# Editing a nanobody against an HPr domain-containing protein

The target is an HPr domain-containing protein from Eubacteriales.

Target sequence: MESTNIRVKLNSVEQVRQFVETMRKYDGDVDVYSSNRNYLVDGKSILGVFSLGLDQELTVKFYNGATESFINTLQPFMLAA

Starting nanobody, numbered sequentially along the chain: EVQLQASGGGLVQAGGSLRLSCAASRSIDSFEIMGWYRQAPGKQRELVASILSNGRTYYPDSVKGRFAISRDNAENTVYLQMNSLKPEDTAVYYCNTIDEYLSQFWGQGTQVTVSS

Predicted complex (target, then binder):
């Protein structure tokens, strides 16, 4: 089984809210974590995602992968190349 | 719709304290995140404190150790205790809530002015 991982950064409470709203559209489990915290939170939980902190590099793990079209909806949150 | 009423602002000398109140029109038990923001003239609105439904709090470095957010579920009110105030804390302060459906609500502002 292969998961899909992407990296995002959320700079405001509004970005956290929009990110969680987007995650709730994913059909499947999604976890989020940061290198500064040694735990995973549910990407569909605003409480969980906000608890990781603002302006932190976060890793989003989509179990069983995510489509390219879905990942493209995350471009506003993704780290610049 | 939720209505939020912020109050408690005023004029205070540097080093002083104020306590802001944000009364909600419904039970605050239904909110996931409650917070205080401020906006000084010519600046963007910025977060100064958040309290999560599980009781955890967040503060940016500019106010950490000086401001404390709390809530009183029986009175449907969120408080911001502001200590050791500085002239740069001068701003209009707004309360904000986000519920479990990700709906966001804003209160009217209350002016805080800190004189040097």
């Amino acid at each position: 089984m292969e998961s899909t991982n992407i990296r995002v950064k959320l700079n405001s409470v509004e970005q956290v809210r929009q990110f969680v709203e987007t995650m709730r559209k994913y059909d499947g489990d999604v976890d989020v974590y940061s290198s500064n915290r040694n735990y995973l939170v549910d990407g569909k939980s605003i409480l969980g995602v906000f608890s990781l902190g603002l302006d932190q590099e976060l890793t989003v793990k989509f179990y069983n992968g995510a489509t390219e079209s879905f990942i493209n909806t995350l471009q506003p949150f993704m780290l610049a190349a | 719709e939720v209505q939020l009423q912020a109050s408690g602002g005023g004029l205070v000398q540097a080093g002083g304290s104020l306590r802001l109140s944000c009364a909600a029109s419904r039970s605050i038990d239904s909110f996931e995140i409650m917070g205080w923001y401020r906006q000084a003239p010519g600046k963007q609105r910025e977060l100064v404190a958040s309290i999560l439904s599980n009781g955890r709090t967040y503060y940016p470095d500019s106010v950490k150790g000086r401001f404390a957010i709390s809530r009183d579920n029986a009175e449907n009110t969120v408080y911001l205790q502001m200590n050791s105030l500085k002239p740069e804390d001068t701003a209009v302060y707004y309360c904000n809530t986000i519920d479990e459906y990700l709906s966001q609500f804003w209160g009217q502002g209350t002016q805080v002015t800190v004189s040097s």

All structures and changes in binding described here are computed predictions; none is a measurement.

## Candidate 1: Y58R+Y101N

Y58R+Y101N ranks far lower than the starting design, which remains the parent sequence. The nanobody's Y58, in CDR2, rests against target F50 and L54, while its CDR3 residue Y101 only grazes target R24. The candidate has no reliable predicted placement. A charge may suit the nonpolar patch poorly, though neither edit is tested alone.

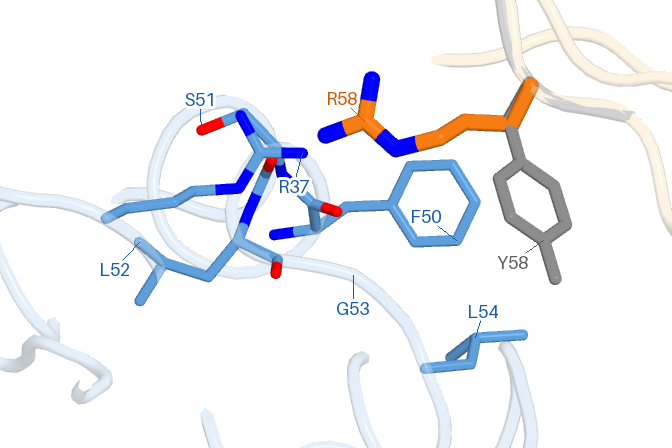
Y58R is overlaid on the parent's pose near target F50 and L54, with the old side chain gray, the new one orange and target residues blue. These views use one predicted model apiece and draw its polar contacts as dashes; the text counts only contacts that most of the models share.

## Candidate 2: I33M+Y58A

I33M+Y58A is predicted to bind much more weakly than the parent sequence. The binder's I33, in CDR1, contacts target I46 and F50. Methionine is more flexible, and alanine removes the ring at 58, so both edits could loosen the packing around target F50. The model finds no convincing arrangement.

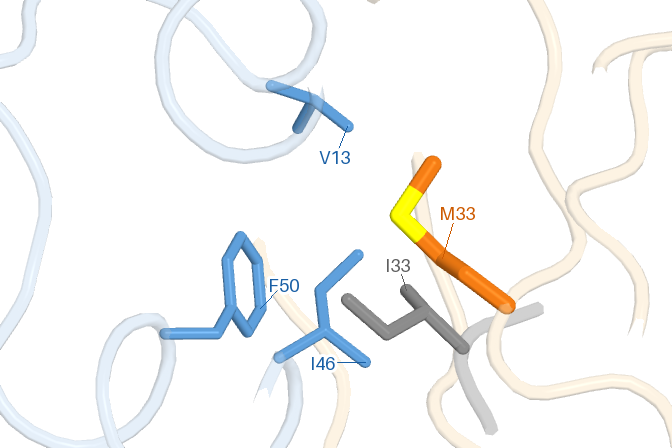
I33M is shown with target V13, I46 and F50.

## Candidate 3: S53G+L102G

S53G+L102G comes out far behind in the prediction, with an uncertain pose. Binder S53, in CDR2, only brushes target L47, but L102 in CDR3 lies against target R17, V20, E21, R24 and I46, and its backbone hydrogen-bonds to R17. Losing that leucine seems the likelier cause, although both glycines could also make the loops floppier.

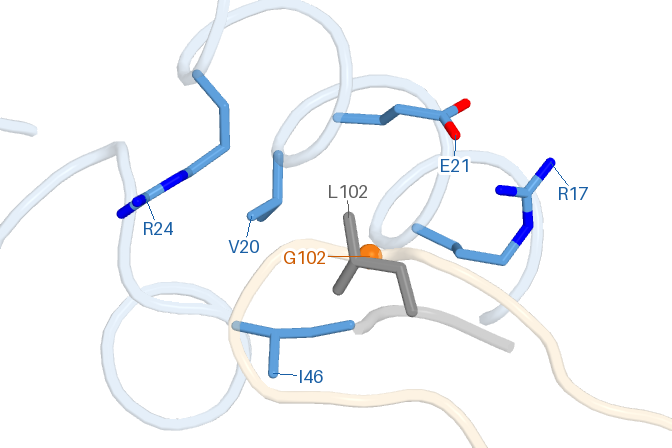
L102G is shown with target R17, V20, E21, R24 and I46.

## Candidate 4: Y58A+L102M

With Y58A+L102M, the design ranks far lower and cannot be placed reliably. Methionine keeps binder position 102 hydrophobic but changes its shape, while alanine again strips away the ring that meets target F50 and L54. Either could be responsible.

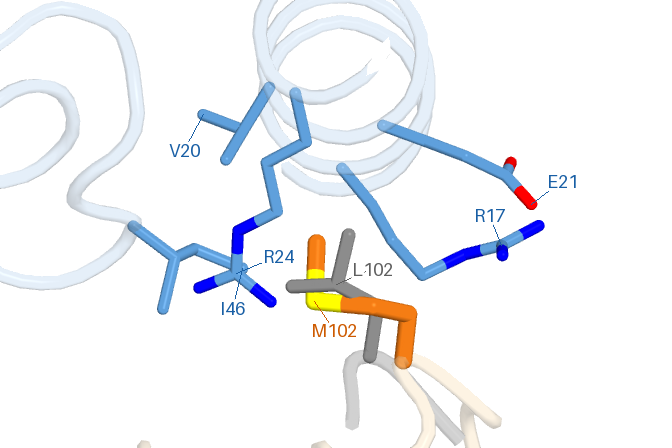
L102M is shown among target R17, V20, E21, R24 and I46.

## Candidate 5: I98L

I98L alone is predicted to bind far more weakly. The binder's I98, in CDR3, sits against target R17 and I46. Leucine has the same size but branches farther from the backbone, and no dependable pose emerges. Shape apparently matters here as well as hydrophobicity.

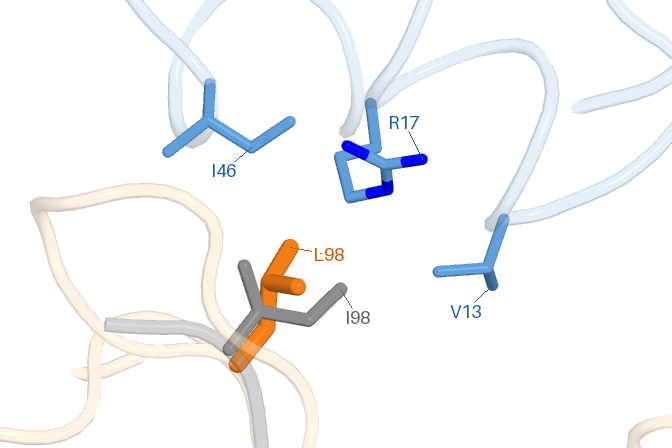
I98L is shown beside target V13, R17 and I46.

## Candidate 6: L52K+I98T

L52K+I98T falls far behind the parent sequence in the prediction. The binder's L52, in CDR2, contacts target L47 and F50. Lysine brings a charge to that oily surface, and threonine puts a hydroxyl where I98 meets target I46. Both plausibly weaken nonpolar packing, and the pose is unresolved.

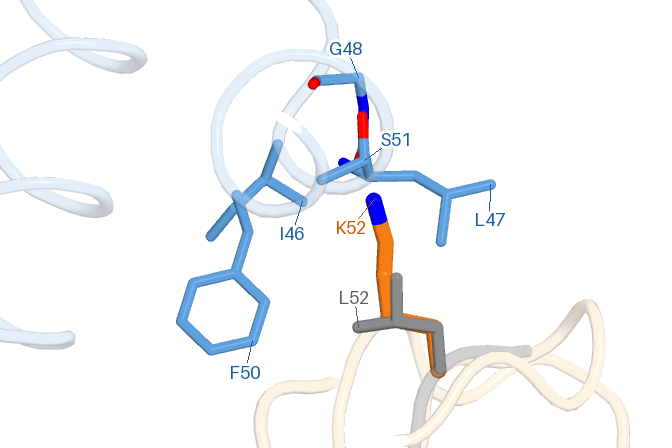
L52K is laid onto the parent's pose near target L47, F50 and S51.

## Candidate 7: I33H+Y58R

The pair I33H+Y58R ranks much lower, without a trustworthy pose. Both binder positions normally touch target F50, and the edits bring a polar ring and a positive charge to it. The result fits a preference for nonpolar neighbors, without separating the two effects.

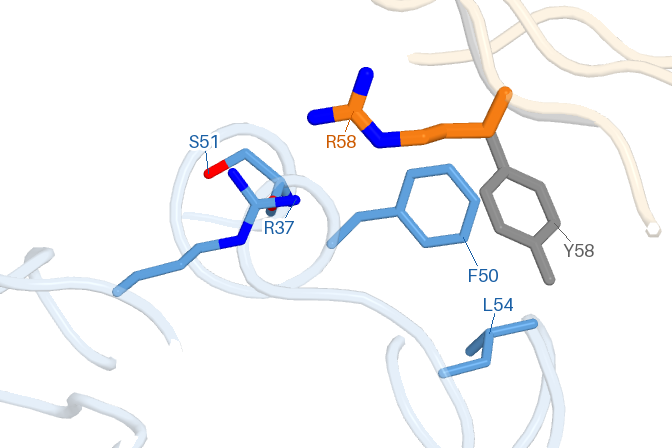
Y58R is overlaid on the parent's pose beside target R37, F50, S51 and L54.

## Candidate 8: L52F

For L52F, predicted binding is much weaker. Phenylalanine preserves the hydrophobic character of the leucine facing target L47 and F50, yet the model cannot settle on a complex. A rigid ring is probably too bulky for this spot.

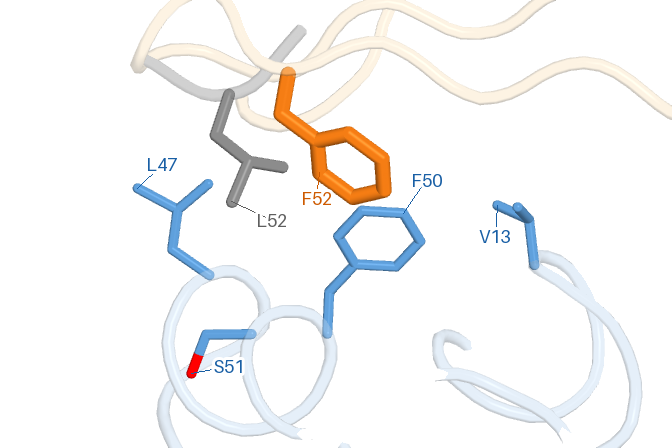
L52F is shown with target V13, L47, F50 and S51.

## Candidate 9: Y58K+L102I

Y58K+L102I also ranks far lower, and its placement is doubtful. Lysine replaces the binder's ring at target F50 and L54 with a charged chain, while isoleucine shifts the branch of the side chain lying along the target's R17 to R24 stretch. The cost cannot be divided between them.

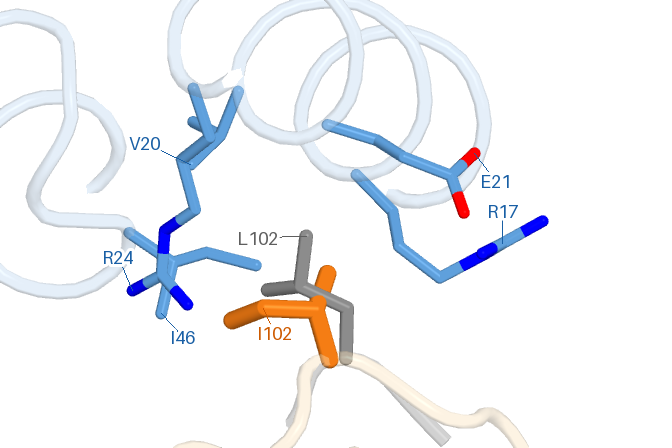
L102I is shown against target R17, V20, E21, R24 and I46.

## Candidate 10: L102Q

L102Q comes out far behind in the prediction, with no credible pose. Although target R17, E21 and R24 are charged, their side chains have nonpolar stems, and with V20 and I46 they can cradle a leucine. Glutamine's polar amide presumably fits poorly there. The parent sequence is still the starting design.

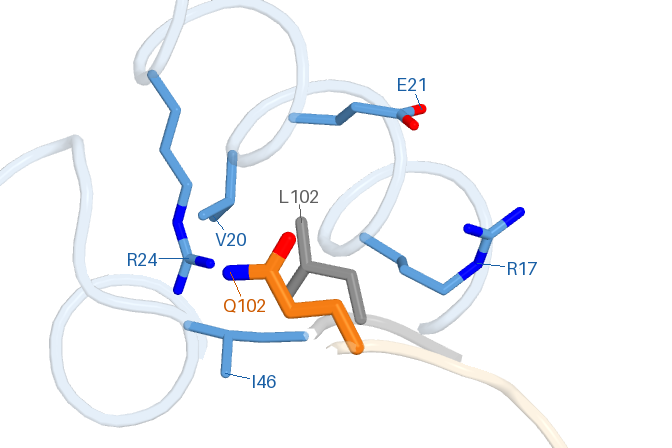
L102Q is laid onto the parent's pose among target R17, V20, E21, R24 and I46.

## Candidate 11: S50Y+I98M

S50Y+I98M is predicted to bind more tightly and becomes the parent sequence. In CDR2, binder S50 touches only target F50, whereas Y50 also reaches V13 and L54. M98 keeps the contacts with target R17 and I46.

Binder N54 gains a hydrogen bond to target S51, while two others disappear: the L102 backbone to target R17, and Q104 to target E14. Broader hydrophobic coverage may outweigh those losses, but the credit belongs to the pair.

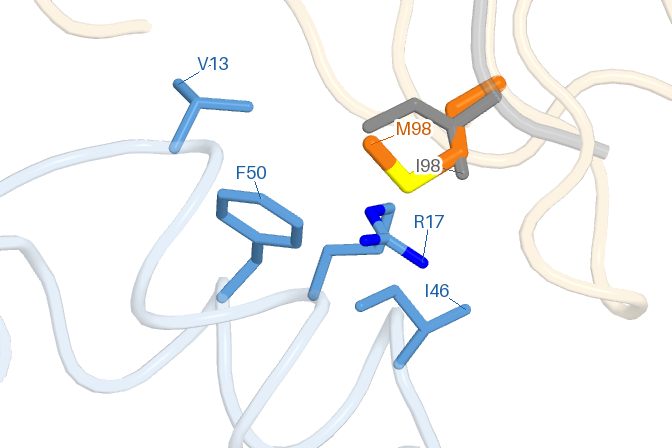
I98M is shown with target V13, R17, I46 and F50.

## Candidate 12: L52V

L52V ranks higher than the new parent sequence and is carried forward. Valine still contacts target L47 and F50. Elsewhere, binder Y50 gains a hydrogen bond to the backbone of target F50, Y58 gains one to target D55, and M98 now reaches target F50. The smaller side chain may let its neighbors settle closer, consistent with phenylalanine's poor showing here.

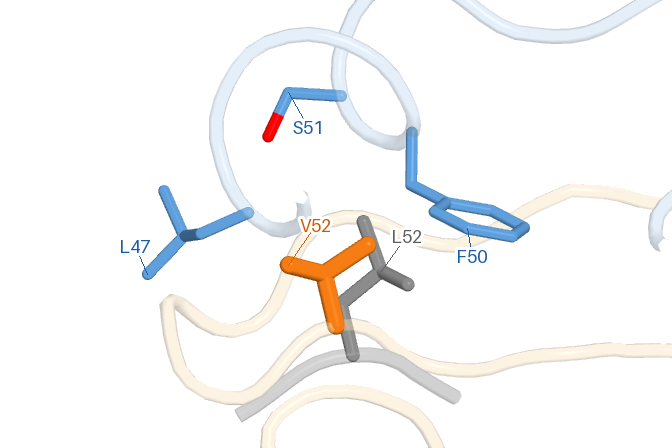
L52V is shown beside target L47, F50 and S51.

## Candidate 13: E32D+Y50S

E32D+Y50S is predicted to bind much more weakly, and the pose becomes uncertain. Aspartate shortens the CDR1 side chain resting on target I46. Serine gives up the ring spanning target V13, F50 and L54, along with the reach for its hydrogen bond. That looks like the greater loss, though it is not isolated.

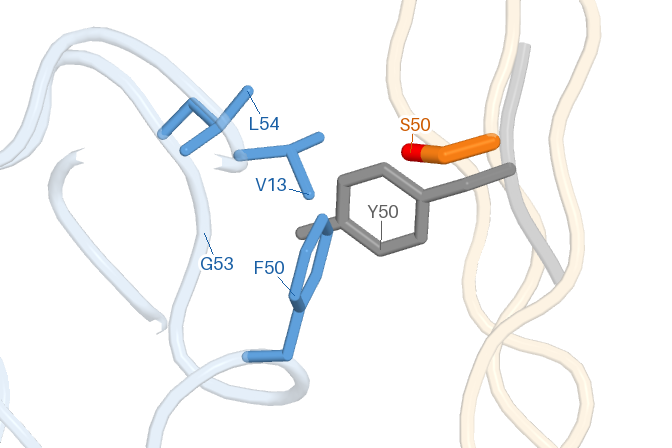
Y50S is shown with target V13, F50, G53 and L54.

## Candidate 14: R56F+Y58F

R56F+Y58F comes out ahead in the prediction, and both edits join the parent sequence. Binder R56, in CDR2, contacts target S51 and hydrogen-bonds to its backbone, but sits near the like-charged target R37. F56 instead lies against target F50, S51 and G53. F58 keeps tyrosine's contacts with target G53 and L54 while losing the bond to D55.

Relief of charge repulsion and added packing probably repay the lost hydrogen bonds. Y58F may be helpful or merely tolerated.

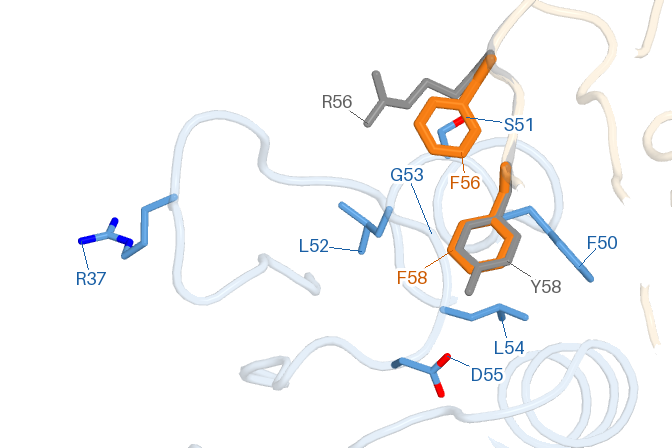
R56F and Y58F are shown with target R37 and the stretch from F50 to D55.

## Candidate 15: V52K+F56G

V52K+F56G ranks far lower than the parent sequence and yields no reliable complex. Lysine puts a charge by target L47 and F50, and glycine removes the ring covering target F50, S51 and G53. Both edits likely erode the same hydrophobic patch.

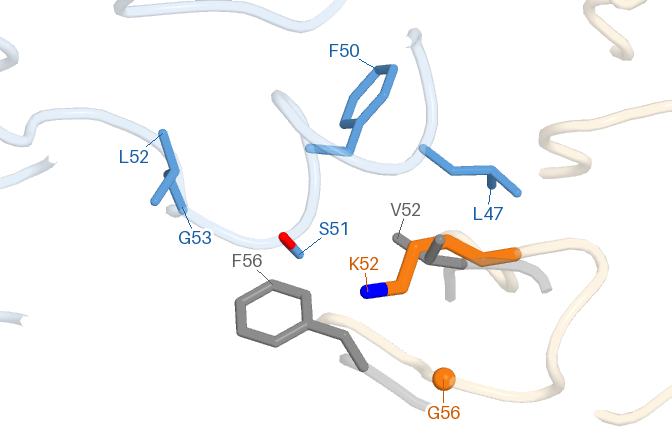
V52K and F56G are shown near target L47, F50, S51 and G53.

## Candidate 16: I33W+Y50M

Predicted binding is far weaker with I33W+Y50M. Tryptophan may crowd target I46 and F50, while methionine lacks both the flat ring and the hydroxyl of binder Y50. With the pose undetermined, these remain inferences from the parent's contacts.

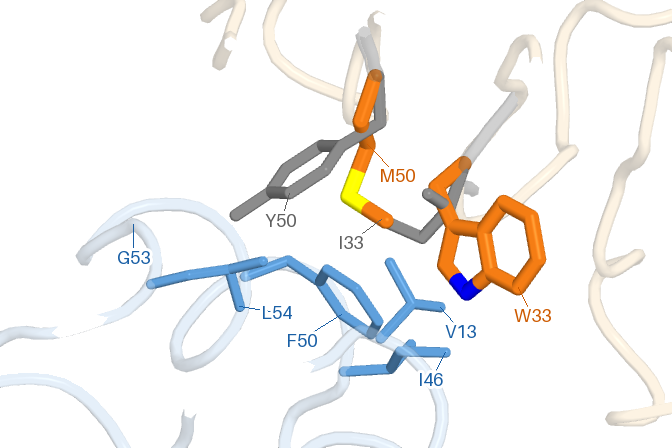
Y50M and I33W are overlaid on the parent's pose near target V13, I46, F50 and L54.

## Candidate 17: Y50S+M98I

Y50S+M98I, which restores two starting residues, comes out far behind in the prediction. Binder S50 touches only target F50, and I98 only target R17. Binder F56 and F58 both lose target G53, and N54 loses its bond to target S51. The L102 backbone regains its bond to target R17, evidently too little compensation. Together, Y50 and M98 seem to support the surrounding contacts.

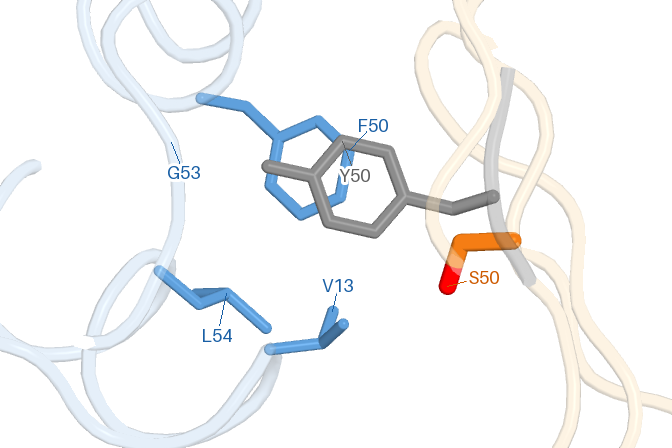
Y50S is shown beside target V13, F50, G53 and L54.

## Candidate 18: I33L+M98A

I33L+M98A ranks much lower. Binder L33 keeps target F50 but loses I46, and A98 makes no lasting contact where methionine reaches target R17, I46 and F50. Both edits withdraw packing from target I46, which may explain the drop.

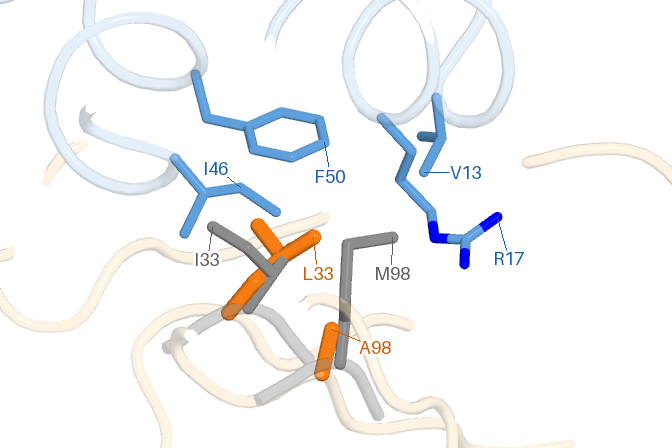
M98A and I33L are shown with target V13, R17, I46 and F50.

## Candidate 19: D99Y+Y101R

D99Y+Y101R is predicted to bind more weakly, so the parent sequence stays. Before and after, these CDR3 positions only skim the target, 99 at I46 and 101 at R24. The contacts do not explain the decline.

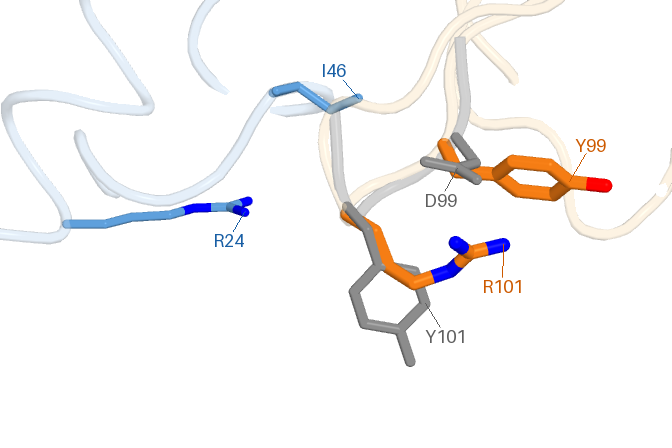
D99Y and Y101R are shown with target R24 and I46.

## The resulting design: S50Y+L52V+R56F+Y58F+I98M

The best design is candidate 14. It ranks far higher than the start, and its interface is predicted with confidence.

Final sequence: EVQLQASGGGLVQAGGSLRLSCAASRSIDSFEIMGWYRQAPGKQRELVAYIVSNGFTFYPDSVKGRFAISRDNAENTVYLQMNSLKPEDTAVYYCNTMDEYLSQFWGQGTQVTVSS

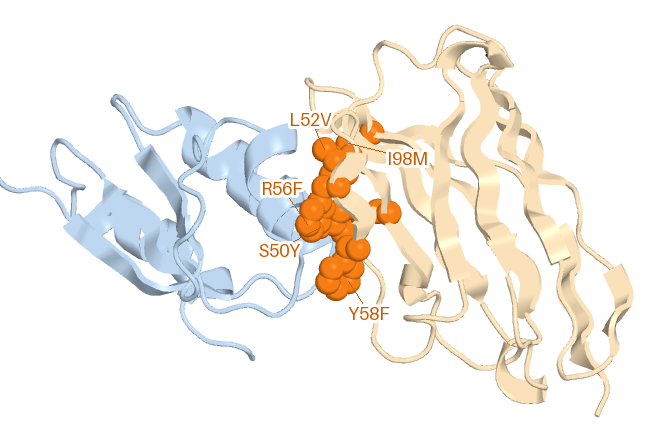
The whole final complex is shown with the target pale blue, the binder pale orange and the side chains that differ from the start as orange spheres.

## What the target wants from a binder

The predictions favor close-fitting hydrophobic coverage of target F50 and the surface formed by V13, I46, L47, G53 and L54. In CDR2, that means tyrosine at 50 for packing and a backbone hydrogen bond, a small valine at 52, and aromatic rings at 56 and 58. Binder N54 adds a hydrogen bond to target S51.

In CDR1 and CDR3, they favor isoleucine at 33, methionine at 98 alongside Y50, and leucine at 102 against target R17, V20, E21 and I46. Several of these preferences rest on paired edits and are less certain individually.

The predictions argue against charges at binder positions 52 and 58, a positive charge near target R37, a bulky ring at 52, a polar side chain at 102, and trimming the side chains at 50, 56, 58, 98 or 102 to very small ones. Hydrophobicity alone is not enough, since even swapping isoleucine for leucine can undo the modelled fit.